Substitutions in a nanobody directed at a DUF4286 family protein

The surface that the nanobody covers is an exposed strand of a DUF4286 family protein from Chloroflexota, together with neighbouring loops and part of a helix. It offers aliphatic, aromatic and charged side chains as well as backbone groups available for hydrogen bonding. All structures and outcomes below are computed, and none has been tested in the laboratory.

Target sequence: MAKWLLLVHTECTDPAREAEFNQWYDKTHLPDVLETPGFVRAIRYVNTDPEAVPGKFLAAYEIETEDIERTMATLRERLAKLKEAGRYSDLLVRVSWAVYREISSLTG

Starting nanobody: QVQLQESGGGLVQAGGSLRLSCAVSGIIFSDYAMYWYRQAPGKQRELVAIIGDFGATGYADSAKGRFTISRDNTKNTVYLQMDNLKPEDTAVYYCNARFNRGDYWGQGTQVTVSS

Numbering runs sequentially along each chain and follows no antibody scheme. In the starting model, CDR2 residues I50, D53, F54, A56 and T57 meet the target around T13, K83 and Y88 to R94, while CDR3 residues F99 and N100 lie along the target's V95 to W97. Every substitution is in the nanobody and is made on the best design so far, called the incumbent.

(1) F99N is predicted to weaken binding greatly. In the incumbent, the CDR3 phenylalanine rests against the target's S96 and W97, whereas the asparagine variant cannot be placed reliably on the target. A small polar amide probably cannot replace the broad nonpolar face that the ring presents to tryptophan.

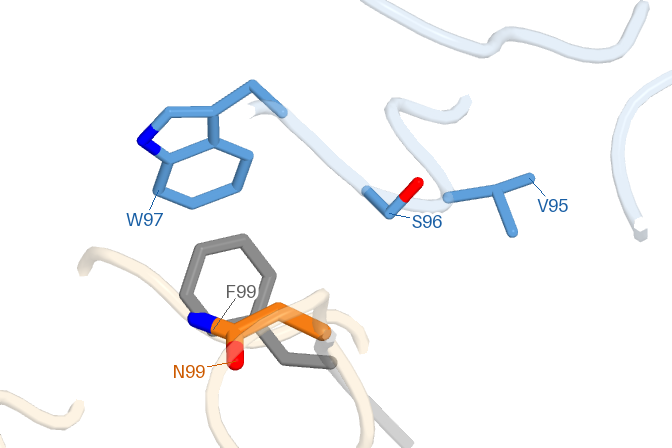
F99N beside target V95, S96 and W97, with the old side chain in gray, the new one in orange and target residues in blue. Each close-up shows one of several predicted models, with close polar atoms joined by dashes; some don't hold up in repeat predictions, and the text doesn't count them.

(2) Y35W ranks far worse. The CDR1 tyrosine only grazes the target's V93, yet tryptophan leaves the model without a dependable binding mode. So light a contact does not explain the loss, although the larger ring may crowd its surroundings.

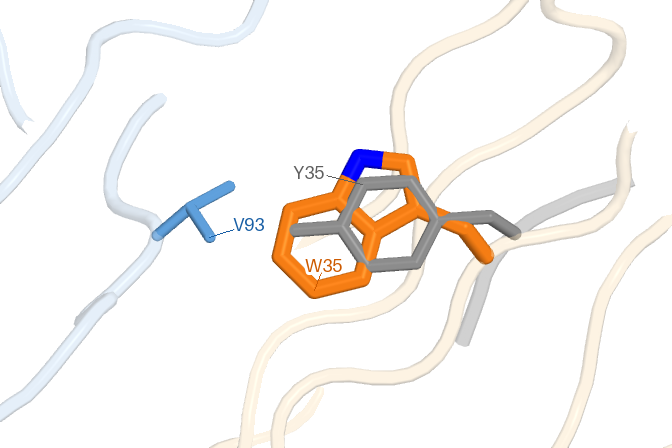
Y35W near target V93.

(3) With F54K+N100K, predicted binding is much weaker. F54 in CDR2 normally packs against the target's K83, Y88 and R94. N100 pairs its backbone with target V95, lies against S96 and hydrogen bonds to the W97 backbone. The variant yields no credible complex, and this trial cannot divide the blame between the lysines.

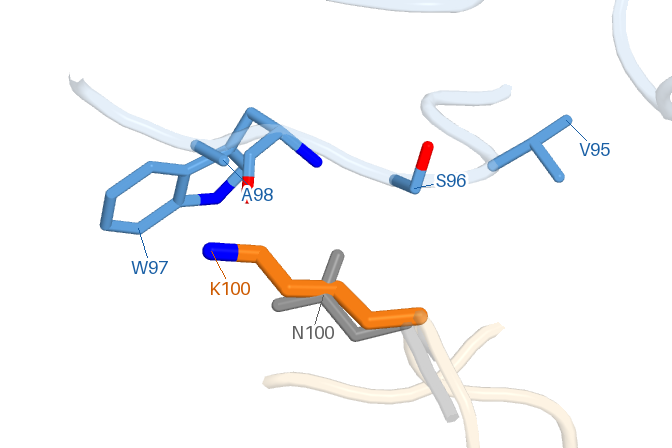
N100K, overlaid on the incumbent's pose, with target V95, S96, W97 and A98.

(4) A56Y is markedly inferior by the score. The CDR2 alanine fits against the target's D90, L91 and L92, and with tyrosine the nanobody's placement becomes uncertain. The likely reason is that this segment lies too close to the target to admit a ring.

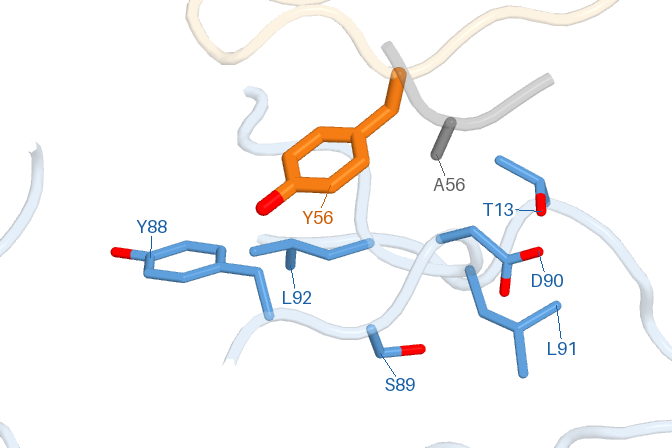
A56Y with target T13 and Y88 to L92.

(5) F99I is predicted to diminish binding sharply. The packing on target S96 and W97 again gives way to an unreliable model. Since isoleucine is also nonpolar, hydrophobicity alone appears insufficient, and the flat shape or reach of phenylalanine may matter.

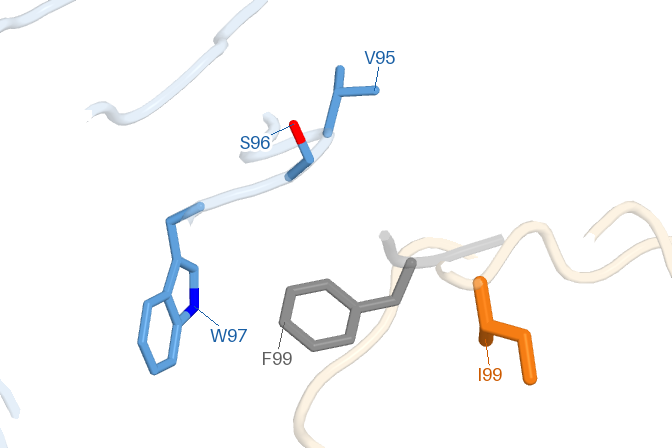
F99I, overlaid on the incumbent's pose, with target V95, S96 and W97.

(6) F54K alone ranks far below the incumbent, with no convincing pose. It removes the ring from among the target's K83, Y88 and R94 and brings a positive charge toward basic side chains, both plausibly unfavorable. This substitution could account for trial 3 by itself, so the effect of N100K remains unknown.

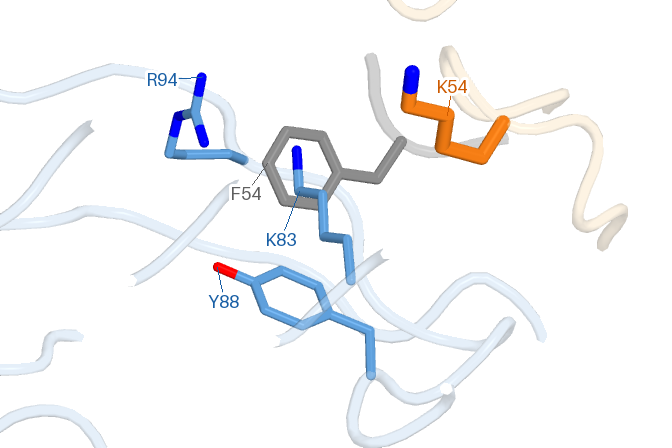
F54K among target K83, Y88 and R94.

(7) A56G+G58N is predicted to strengthen binding, and the variant becomes the incumbent. Position 56 exchanges its packing on target D90 to L92 for a backbone-to-backbone hydrogen bond with D90. Position 58, which as glycine merely brushed target T13, now packs against it and hydrogen bonds to its backbone. Elsewhere, nanobody D31 gains a salt bridge to target R94, F54 reaches target L92, and F99 meets R94. Nanobody I50 loses its packing on V93, and T57 its backbone hydrogen bond to T13. Glycine may let the loop settle closer while asparagine takes over the hold on T13, but neither substitution is tested alone.

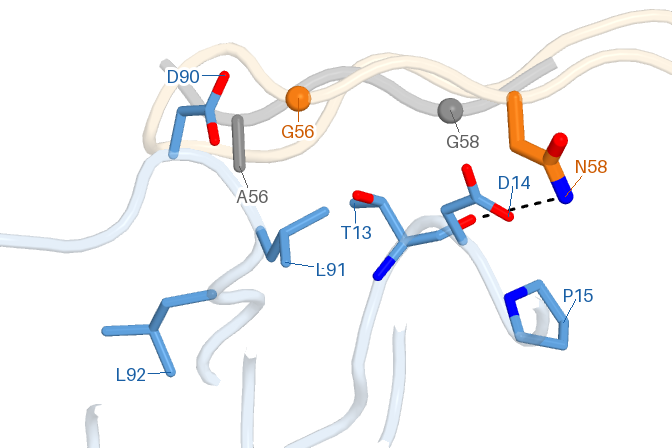
A56G+G58N with target T13 to P15 and D90 to L92.

(8) F54G makes predicted binding much weaker. The incumbent's ring is now surrounded by the target's K83, Y88, D90, L92 and R94. Glycine instead forms a backbone hydrogen bond with L92, and nanobody D53 begins to pack on R94, but these gains apparently fall well short of replacing the ring.

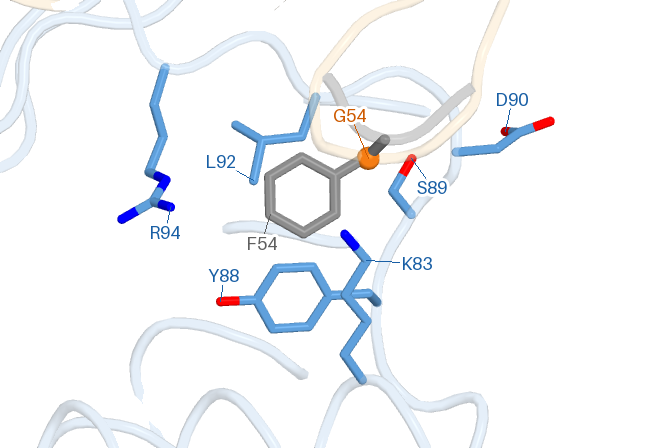
F54G with target K83, Y88, D90, L92 and R94.

(9) F54L is also far inferior by the score. Leucine keeps the packing on target K83 and Y88 but loses that on D90, L92 and R94. The site seems to need a side chain broad enough to span from the helix to the strand.

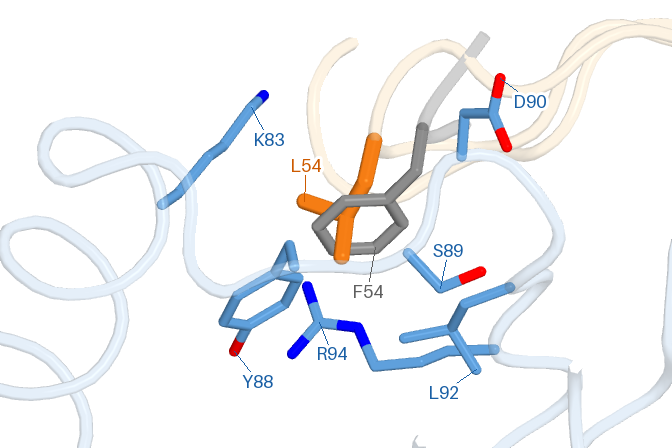
F54L with target K83, Y88, D90, L92 and R94.

(10) F54T+G55E ranks much worse, and no reliable complex emerges. Threonine removes the ring, while glutamate places a negative charge where glycine lightly touched the target's acidic D90. Earlier trials suggest that losing F54 would suffice, so any harm from the glutamate is conjecture.

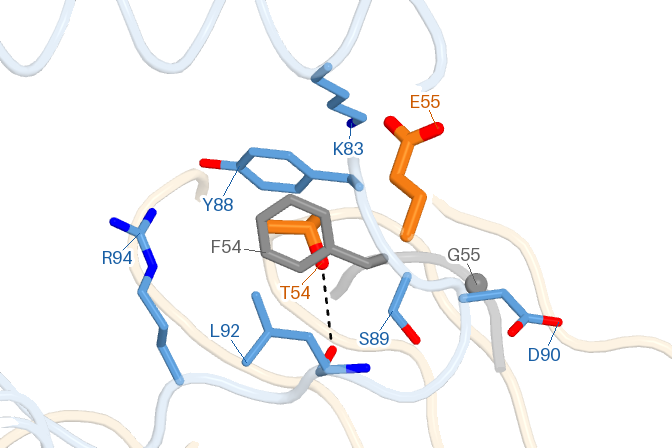
F54T+G55E with target K83, Y88, D90, L92 and R94.

(11) I50V+T57I is predicted to weaken binding substantially. The marginal contacts of I50 with target T13 and V93 do not persist with valine, and position 57 skims T13 both before and after. These small differences do not explain so large a loss, and neither substitution can be singled out.

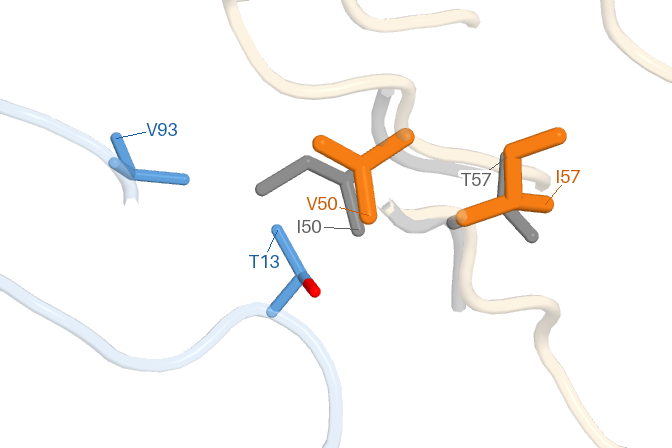
I50V+T57I near target T13 and V93.

(12) G56S falls far behind the incumbent by the score. Glycine's backbone bond to target D90 is replaced by an uncertain placement of the whole nanobody. Although the starting design accommodates alanine here, the revised loop may need the close approach or backbone angles that glycine allows.

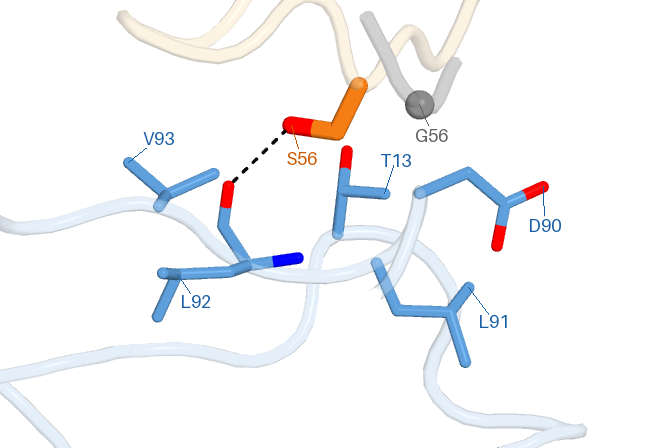
G56S with target T13 and D90 to V93.

(13) N100Q is predicted to boost binding and is carried forward. Like asparagine, glutamine pairs its backbone with target V95, packs on S96 and hydrogen bonds to the W97 backbone. The unchanged contacts do not explain the gain, though the longer side chain might position its amide with less strain.

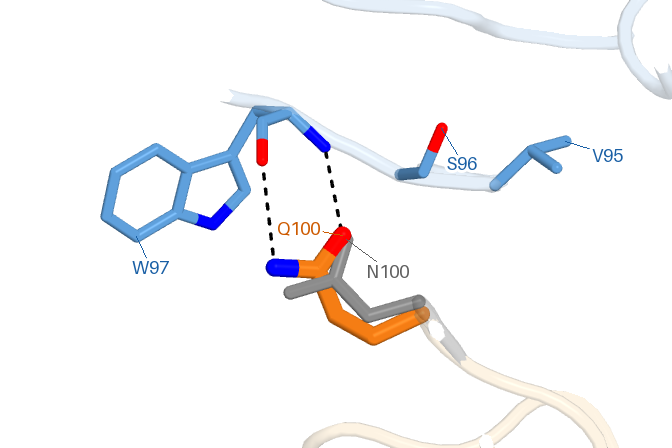
N100Q along target V95, S96 and W97.

(14) With F99H, predicted binding is far weaker. Phenylalanine packs on the target's R94 in the incumbent, whereas histidine only brushes R94 and V95. The salt bridges from nanobody D31 and D53 to R94 also disappear. A smaller, more polar ring seems inadequate, perhaps because phenylalanine helps hold the arginine in place.

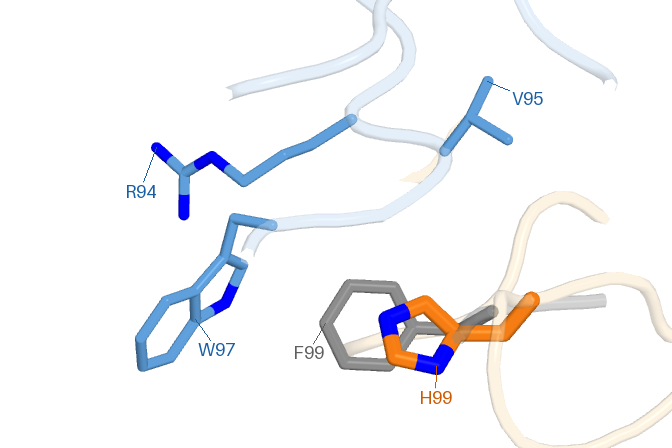
F99H with target R94, V95 and W97.

(15) G56V ranks much worse. As with serine, the variant has no trustworthy pose in place of the one that bonds glycine's backbone to target D90. Polar, branched and aromatic replacements have now all fared badly, which points to a lack of room.

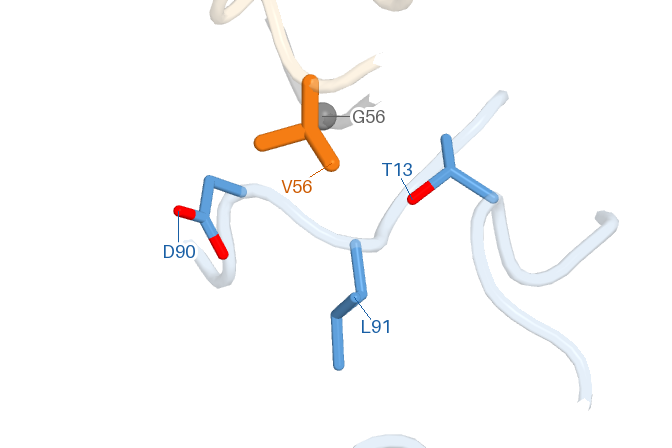
G56V with target T13, D90 and L91.

(16) D53Q is superior by the score and becomes the incumbent. Aspartate forms a salt bridge with target R94 and a hydrogen bond to its backbone. Glutamine keeps the backbone bond and packs along the arginine, while the salt bridge from nanobody D31 is lost too. Close fit against R94 may therefore matter more than charge pairing, which is often worth little at a solvent-exposed site.

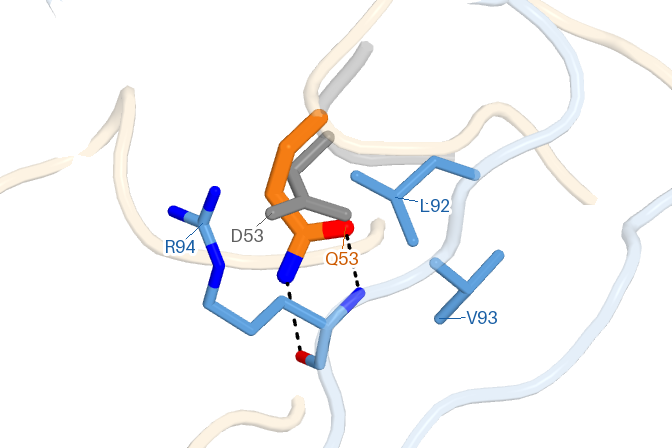
D53Q with target L92, V93 and R94.

(17) F54K+Q100D is predicted to diminish binding severely. It replaces both the ring set among target K83, Y88, D90, L92 and R94 and the amide beside target V95 to W97, and the resulting complex is unreliable. Because F54K is very damaging alone in trial 6, the aspartate cannot be judged separately.

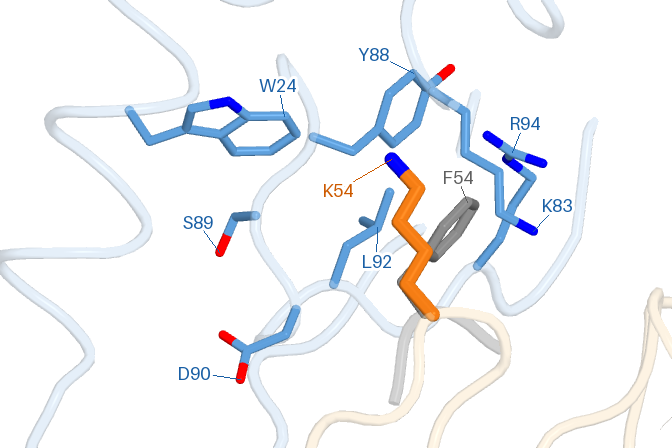
F54K, overlaid on the incumbent's pose, with target K83, Y88, D90, L92 and R94.

The best design is that of trial 16, carrying D53Q+A56G+G58N+N100Q. It ranks far better than the starting nanobody, and its interface is predicted with confidence.

Final nanobody: QVQLQESGGGLVQAGGSLRLSCAVSGIIFSDYAMYWYRQAPGKQRELVAIIGQFGGTNYADSAKGRFTISRDNTKNTVYLQMDNLKPEDTAVYYCNARFQRGDYWGQGTQVTVSS

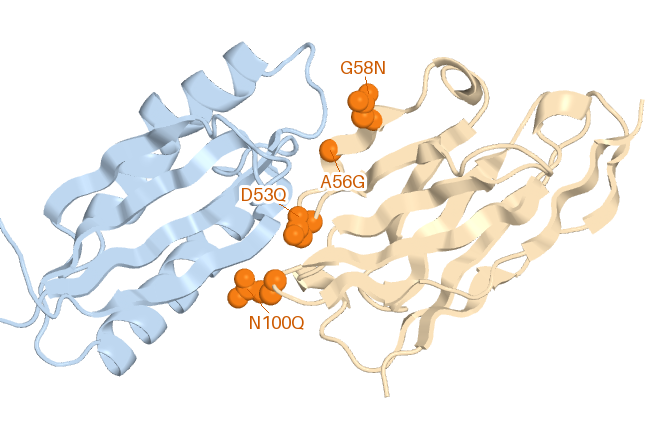
The final complex, with the target in pale blue, the nanobody in pale orange and side chains that differ from the start as orange spheres.

Against this target, the predictions favor a binder that combines aromatic packing with hydrogen bonds to exposed backbone. Phenylalanine is preferred at binder position 54, where it spans the target's K83, Y88, D90, L92 and R94, and at 99, against target R94 and W97. Glutamine is favored at 53, bonding to the target's R94 backbone, and at 100, following its V95 to W97. Glycine at 56 and asparagine at 58, supported as a pair, engage the backbone of target D90 and T13. The predictions argue against smaller, aliphatic or polar replacements for either phenylalanine, a positive charge at 54, and anything larger than alanine at 56. They also disfavor Y35W and I50V+T57I, even though those positions make little contact with the target.